# Minibinder design against a Nitrospirota peptidase C39 family protein

The target was a peptidase C39 family protein from a Nitrospirota bacterium, possibly a single domain of it.

Target sequence: MDTSFLDGREGKHLDVPFFPQKQYYCGPASLAGVLNYWNISVTPDEIAESLSTEKHRGTLSLDLYLYAKRKGLRIHLLKRGFEELLYYLDRGFPVIVMVDLGIGPVQKNHFMVVVGYNRKGIFANSQDERDRFFSFEEMYKIWKRTDYWGLVVSP

Starting minibinder: SPEEEANKFAQILLEIIRRVLKNPKVQKSKKALDFIIRVLKEMLSEQKNPEIRRQIRRLLRHAQRLRAQ

Here is the predicted structure of the unmutated complex.
């Protein structure tokens, strides 16, 4: 793959709080991590209750956006893939991404928080793993399936 | 300006809704579609920009057609 988006970049790593995920809680856990990074104290359970996560068996990306908007937070939707992702990480912004862990026509959407990168890949808080490493090729394969969906939330 | 900021937020929300409506699981979920329809109606009641209002109405009709299936 073309890696010109790495030109002039060495890496970044943000200390984003990690919340281990219960089933259907990857959205609320991701958002809680980002909000606590910005010193907004909430738990995944509080967010899940507000979004009726158990009732819907997961979190729609819309629910995350609306929750952040109701809290008066700044929101930016990523559209351009790795260059835009690294741009925000360099500036101290963790990024919530939606990836598709499915194969072929089967979709398995999953939310996680990208917390850093090096010249070989990205680090994400995902499921029960803090700082899980994905090579850029691995990340590309799962992230392109959601059209590089990413969300930056900050005060 | 407040108007420019409101227009930017509406465009972001429309883009998110467009992507959510492409998900087959959402298309088959009456609860998810009812929620999306409610959000779009609220946006329309608050939005003043004619172009953005047209986009909201188009997406609302699309969601309502899916809901009727």
């Amino acid at each position: 793959m073309d890696t010109s988006f790495l030109d002039g970049r060495e890496g970044k790593h943000l200390d984003v709080p990690f919340f281990p995920q219960k089933q259907y809680y990857c959205g609320p856990a991701s958002l809680a991590g980002v909000l606590n990074y910005w010193n907004i104290s909430v738990t995944p359970d509080e967010i899940a209750e507000s979004l009726s996560t158990e009732k819907h068996r997961g979190t729609l990306s819309l629910d995350l956006y609306l929750y952040a908007k109701r809290k008066g937070l700044r929101i930016h939707l990523l559209k351009r893939g790795f260059e835009e992702l690294l741009y925000y990480l360099d500036r101290g912004f963790p990024v919530i991404v939606m990836v598709d862990l499915g194969i072929g026509p089967v979709q398995k959407n999953h939310f996680m928080v990208v917390v850093g990168y090096n010249r070989k890949g990205i680090f994400a808080n995902s499921q029960d793993e803090r700082d899980r490493f994905f090579s850029f090729e691995e990340m590309y394969k799962i992230w392109k399936r959601t059209d590089y969906w990413g969300l930056v939330v900050s005060p | 300006s407040p108007e420019e900021e409101a227009n930017k937020f509406a465009q972001i929300l429309l883009e998110i809704i467009r992507r959510v409506l492409k998900n087959p699981k959402v298309q088959k979920s009456k609860k998810a579609l009812d929620f999306i329809i409610r959000v779009l109606k609220e946006m329309l009641s608050e939005q003043k920009n004619p172009e953005i209002r047209r986009q909201i109405r188009r997406l609302l009709r699309h969601a309502q057609r899916l809901r009727a299936q």

All structures and binding changes described here were computed from modelled interfaces rather than measured.

## Round 1: p.Ile17Leu

The substitution p.Ile17Leu, in binder helix 1, was predicted to be deleterious relative to the starting design. It moved the branch point of a hydrophobic side chain without changing its size. Neither version could be placed reliably on the target, so contacts offered no explanation. The starting design remained the baseline.

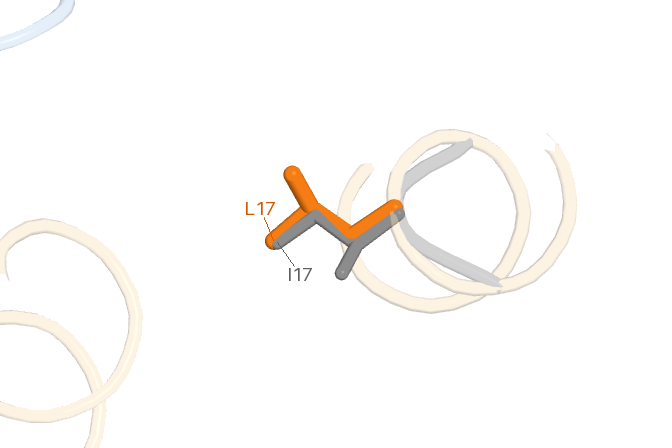
Close-up of p.Ile17Leu, with the old binder laid onto the new pose, the old side chain gray and the new one orange; target residues, blue in these close-ups, are too distant to appear. Throughout, dashed lines are the polar contacts of just the one model drawn; the text counts only contacts that most of the models share.

## Round 2: p.Leu13Phe

Also in helix 1, p.Leu13Phe was expected to hurt binding. The binding mode was uncertain with both leucine and the larger aromatic ring, so the loss could not be traced to a contact. Leu13 stayed.

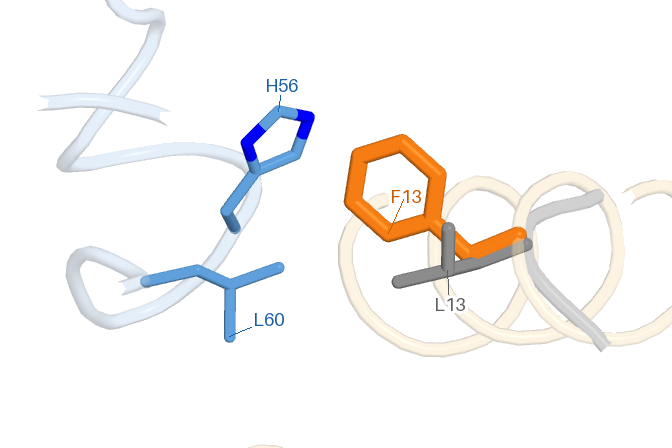
The p.Leu13Phe site near target His56 and Leu60, with the old binder laid onto the new pose.

## Round 3: p.Phe35His

In helix 3, p.Phe35His was predicted to be strongly beneficial. The binder now had a defined position on the target, with His35 resting against target Asp63 and hydrogen-bonding to it. Histidine keeps a flat ring but adds nitrogens that can donate a hydrogen bond to a carboxylate, which phenylalanine cannot do. That pairing may have helped fix the orientation. This variant became the baseline.

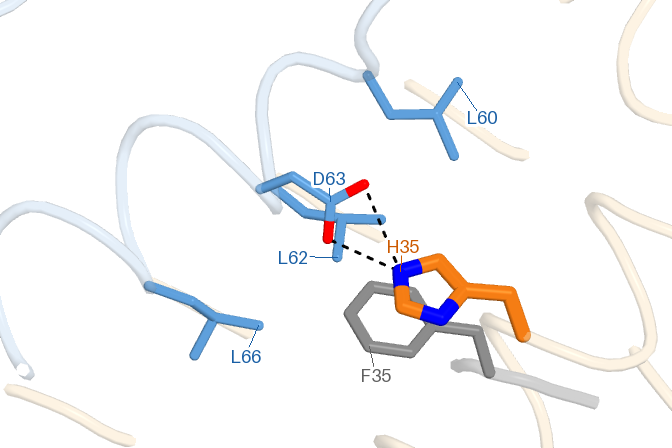
The p.Phe35His substitution beside target Leu60, Leu62, Asp63 and Leu66.

## Round 4: p.Phe9Ile

The helix 1 substitution p.Phe9Ile was predicted to be damaging. Phe9 had made a backbone hydrogen bond with Tyr65 and lain against Tyr65, Leu66 and Lys69, all on a target helix. Ile9 touched only Lys69. Binder Ile16 also lost target Ser61, while binder Val20 and Ile36 lost target Leu62. The β-branched side chain may have seated helix 1 less well against Tyr65, and it was not kept.

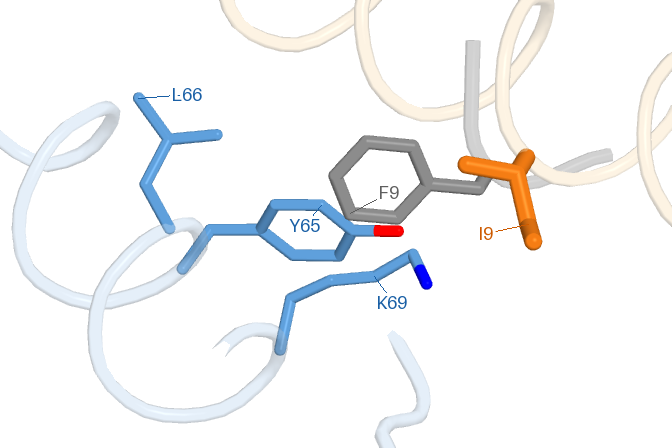
Target Tyr65, Leu66 and Lys69 around p.Phe9Ile.

## Round 5: p.Glu42Lys

Reversing a charge in helix 3 with p.Glu42Lys was predicted to be neutral. Neither side chain made lasting contact with the target, which probably explained the indifference. The baseline kept Glu42.

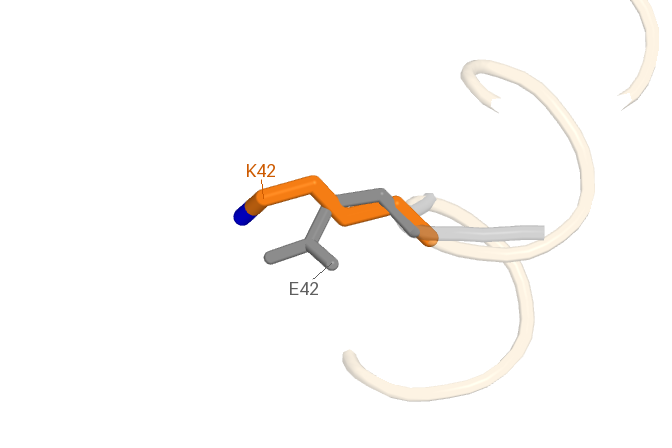
The p.Glu42Lys site, with no target residue near enough to draw.

## Round 6: p.Phe9Ser/p.Ile12Val/p.Ile17Glu

Together, p.Phe9Ser/p.Ile12Val/p.Ile17Glu were expected to hurt binding severely. All lay on the contact face of helix 1, where Phe9 had met target Tyr65, Leu66 and Lys69, Ile12 had met Tyr65 and Leu77, and Ile17 had met Leu62. The variant had no dependable binding mode. Shrinking nonpolar side chains while putting a charge beside a leucine plausibly disrupted this face, but the blame could not be divided. The set was dropped.

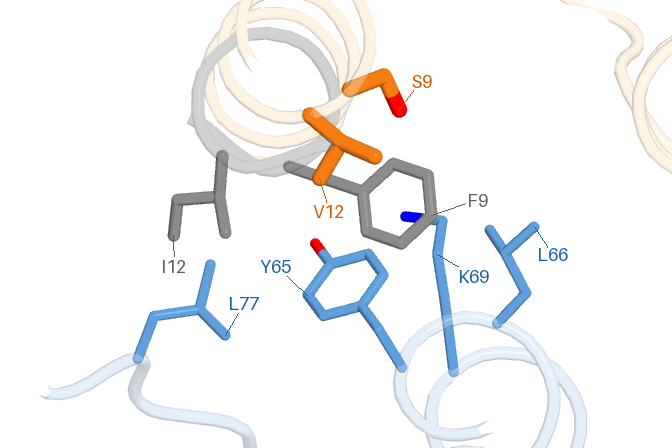
The p.Phe9Ser/p.Ile12Val substitutions with target Tyr65, Leu66, Lys69 and Leu77.

## Round 7: p.Ile16Val/p.Pro24Phe/p.Ile36Ser

The combination p.Ile16Val/p.Pro24Phe/p.Ile36Ser was predicted to be highly deleterious. Ile16 in helix 1 had nestled among target Ser61, Leu62, Tyr65 and Leu77, and Ile36 in helix 3 had leaned on Leu62. Pro24 in helix 2 had only grazed target Gln107. Afterwards the binder could not be positioned with confidence. Reduced hydrophobic cover of Leu62 was one possible cause, although replacing the proline could also have altered the fold. None was retained.

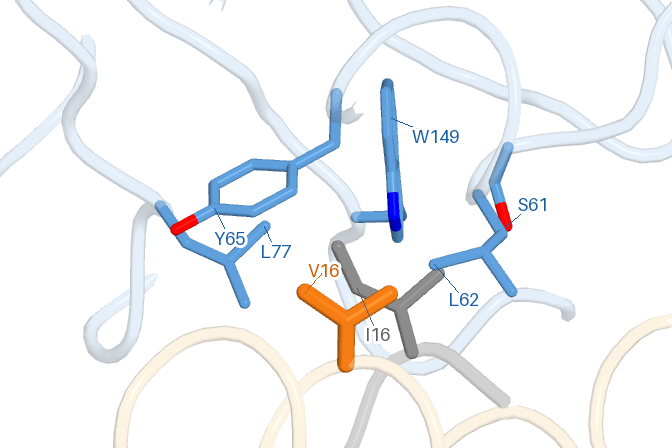
Close-up of p.Ile16Val among target Ser61, Leu62, Tyr65, Leu77 and Trp149.

## Round 8: p.Ile12Trp

On its own, p.Ile12Trp was predicted to be very damaging. Ile12 had fitted against target Tyr65 and the strand residue Leu77, whereas the tryptophan variant found no reliable placement. The rigid indole was probably too large for the space between helix 1 and these residues. The baseline was unchanged.

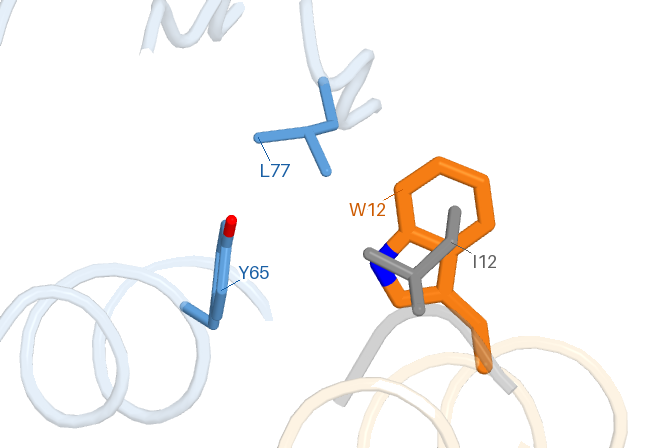
The p.Ile12Trp substitution next to target Tyr65 and Leu77.

## Round 9: p.Arg19Asn/p.Val26Ser/p.Lys31Gln

With one change in each of helices 1, 2 and 3, p.Arg19Asn/p.Val26Ser/p.Lys31Gln was expected to hurt considerably. The original contacts were all marginal: Arg19 with target Thr146, Asp147 and Trp149, Val26 with Leu60, and Lys31 with Lys55 and His56. Such light contacts did not explain why the variant lost its defined binding mode, and no single substitution could be held responsible. All were discarded.

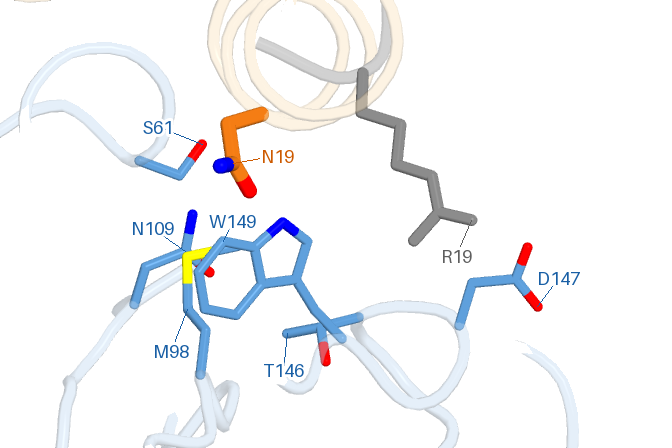
The p.Arg19Asn site near target Thr146, Asp147 and Trp149, with the variant laid onto the earlier design's pose.

## Round 10: p.Phe9Asn

The substitution p.Phe9Asn was predicted to be advantageous. Asn9 kept the backbone hydrogen bond with target Tyr65 but gave up the ring's packing against Tyr65, Leu66 and Lys69. Elsewhere, binder Arg19 gained a hydrogen bond to the backbone of target Asp147, and binder Lys31 came close to the similarly charged target Lys55. Binder Val20 and Ile36 lost contact with Leu62, and His35 no longer lay snugly against Asp63.

These mixed changes only partly explained the gain. Asparagine preserved the Tyr65 bond that isoleucine had lost, suggesting that the seating of the helix mattered more here than hydrophobic bulk. Asn9 entered the baseline.

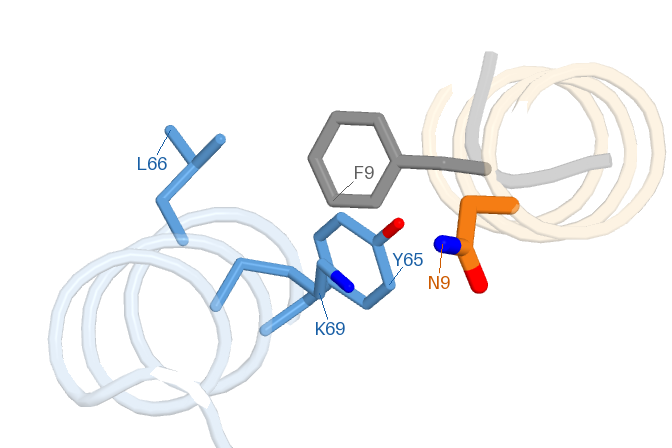
The p.Phe9Asn substitution facing target Tyr65, Leu66 and Lys69.

## Round 11: p.Lys25Glu

In helix 2, p.Lys25Glu was predicted to be deleterious. Lys25 had brushed Gln107 in a target loop, and Glu25 made no persistent contact. So faint an interaction hardly accounted for the result, and the charge reversal may have acted less directly. Lys25 was retained.

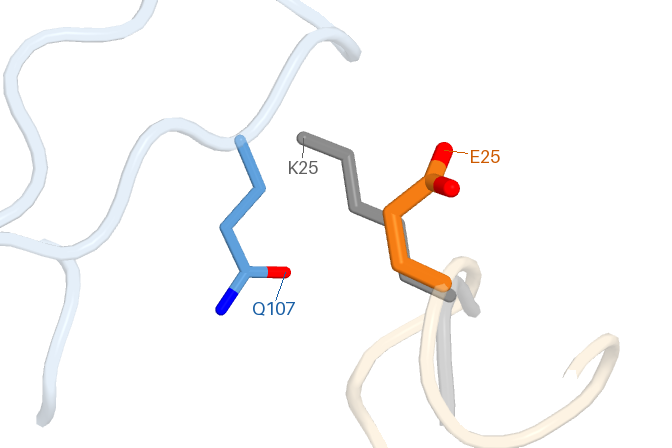
Close-up of p.Lys25Glu and target Gln107.

## Round 12: p.His62Arg

The helix 4 substitution p.His62Arg was predicted to be tolerated, with no clear gain. Neither histidine nor the longer, positively charged arginine engaged the target consistently, as would fit a position outside the interface. The baseline stood.

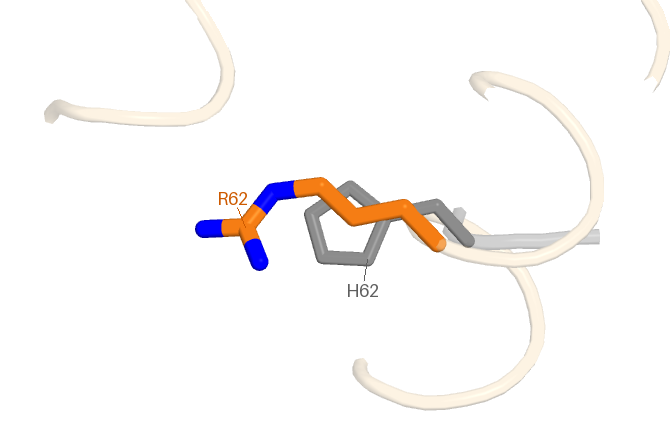
The p.His62Arg site, with no target residue within drawing range.

## Round 13: p.Leu13Glu

Introducing an acid into helix 1 with p.Leu13Glu was predicted to be neutral. Leu13 had rested on target Tyr65. Glu13 kept that contact, added a hydrogen bond to the tyrosine and formed a salt bridge with target Lys69. The new interactions may only have repaid the cost of drawing a carboxylate away from water. Leucine remained in the baseline.

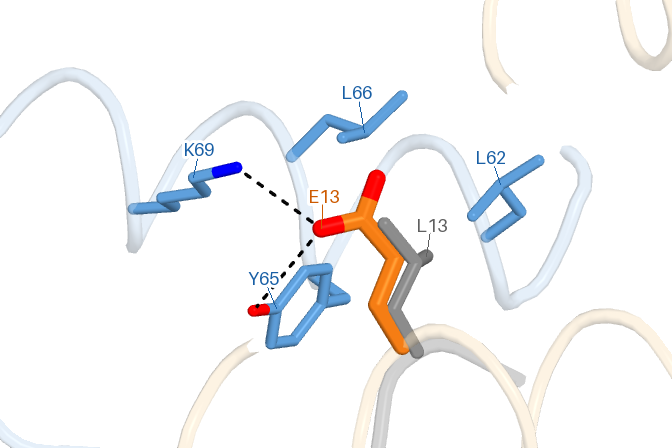
The p.Leu13Glu substitution with target Leu62, Tyr65, Leu66 and Lys69.

## Round 14: p.Ile12Val

Tested alone, p.Ile12Val was expected to hurt binding. In this baseline Ile12 touched target Tyr65 and the strand residue Ile75, while valine, one carbon shorter, reached only Tyr65. Taken with the tryptophan result, this suggested that the site needed enough length to span target helix and strand, but little extra bulk. Ile12 stayed.

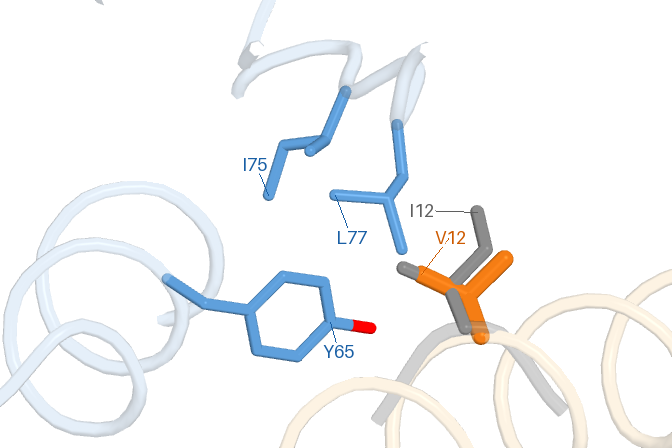
Target Tyr65, Ile75 and Leu77 around p.Ile12Val.

## Round 15: p.Glu15Asp

The helix 1 substitution p.Glu15Asp was predicted to be severely damaging. Glu15 had lain against target Leu77, but Asp15 made no sustained contact and the binder shifted. Binder Arg19 lost its bond to the Asp147 backbone, and binder Lys31 moved away from target Lys55 and His56. Since the charge was unchanged, glutamate's extra methylene probably mattered, through its reach to Leu77 or its greater tendency to form helices. The substitution was rejected.

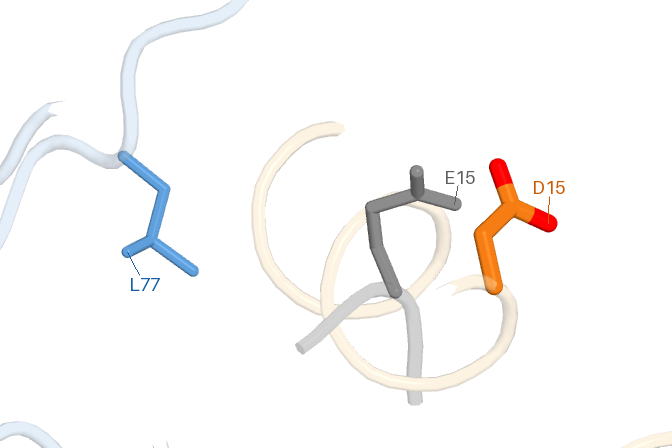
Close-up of p.Glu15Asp beside target Leu77.

## Round 16: p.Arg19Met

Near the end of helix 1, p.Arg19Met was predicted to be neutral. Arg19 had donated a hydrogen bond to the backbone of Asp147 in a target loop. Met19 instead settled against Trp149 in the same loop. A nonpolar contact apparently compensated for the polar one, so either long side chain suited the site. Arg19 was kept.

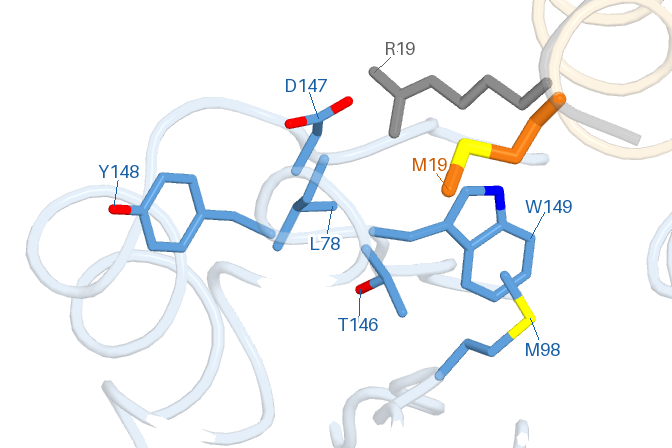
The p.Arg19Met substitution near target Thr146, Asp147, Tyr148 and Trp149.

## Round 17: p.Lys8Tyr/p.Leu14Ala/p.Glu42Lys

The combination p.Lys8Tyr/p.Leu14Ala/p.Glu42Lys was expected to help binding. Lys8 in helix 1 had had no regular partner, whereas Tyr8 hydrogen-bonded to His76 on a target strand. Positions 14 and 42 stayed clear of the target both before and after. Binder Val20 and Ile36 regained contact with target Leu62, and His35 joined them.

Tyrosine can hold a hydroxyl out on a rigid ring, which made the new bond a plausible contributor, and p.Glu42Lys alone had been neutral in an earlier baseline. However, Tyr8 and Ala14 were never tested separately, so the credit belonged to the set. All three were carried forward.

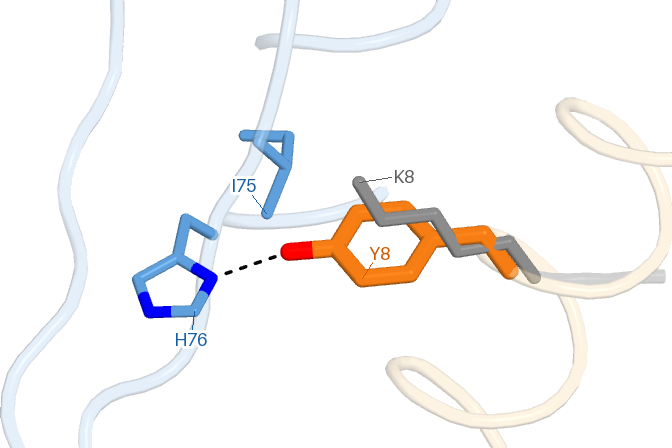
The p.Lys8Tyr substitution beside target Ile75 and His76.

## Round 18: p.Asn23Glu

In the loop after helix 1, p.Asn23Glu was predicted to be tolerated but no better. Asn23 had skimmed target Gln107 and Asn109. The longer Glu23 hydrogen-bonded to Asn109, while binder His35 lost its contact with target Leu62. The gain and loss may have cancelled, and the baseline kept Asn23.

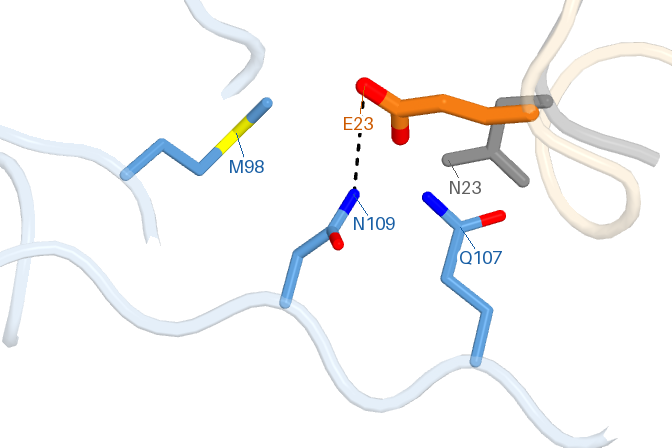
Close-up of p.Asn23Glu with target Met98, Gln107 and Asn109.

## Final design

The best design was the round 17 variant, carrying p.Lys8Tyr/p.Phe9Asn/p.Leu14Ala/p.Phe35His/p.Glu42Lys. It was predicted to bind far better than the starting design, through a confidently modelled interface.

Final sequence: SPEEEANYNAQILAEIIRRVLKNPKVQKSKKALDHIIRVLKKMLSEQKNPEIRRQIRRLLRHAQRLRAQ

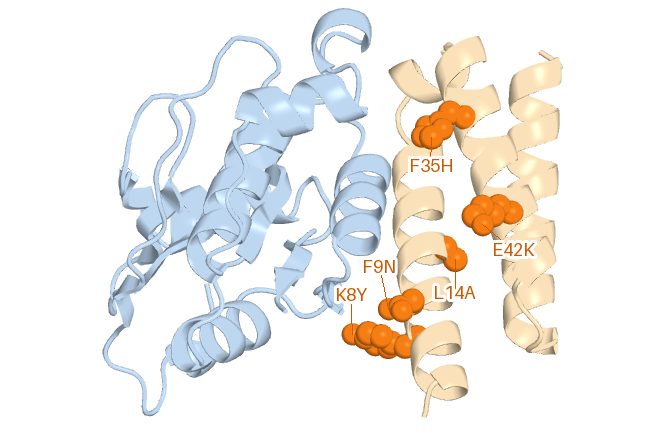
The whole final complex, with the target pale blue, the binder pale orange and side chains that differ from the start as orange spheres.

## What the predictions favored for this target

The predictions favored a hydrophobic face on binder helix 1, supported by helix 3, covering target Leu62, Tyr65 and Leu77. Binder Ile16 touched all of these, Ile17, Val20 and Ile36 gathered around Leu62, and Ile12 and Leu13 rested on Tyr65. Position 12 did best with a medium aliphatic side chain, and position 15 with the reach of glutamate toward Leu77.

Around that core, the favored residues were polar. Histidine at binder position 35 paired with target Asp63 and gave the only large predicted gain. Asparagine at 9 preserved the backbone bond with Tyr65, and tyrosine at 8 reached His76, though its separate value was unknown. Position 19 accepted arginine, which in the final model also formed a salt bridge with Asp147, or methionine against Trp149. Added polar bonds from glutamate at 13 or 23 brought no net benefit, and the changes at 42 and 62, away from the target, were neutral on their own.

The predictions argued against tryptophan or valine at binder position 12, aspartate at 15, isoleucine at 9 and glutamate at 25, and against shrinking several hydrophobic interface residues at once.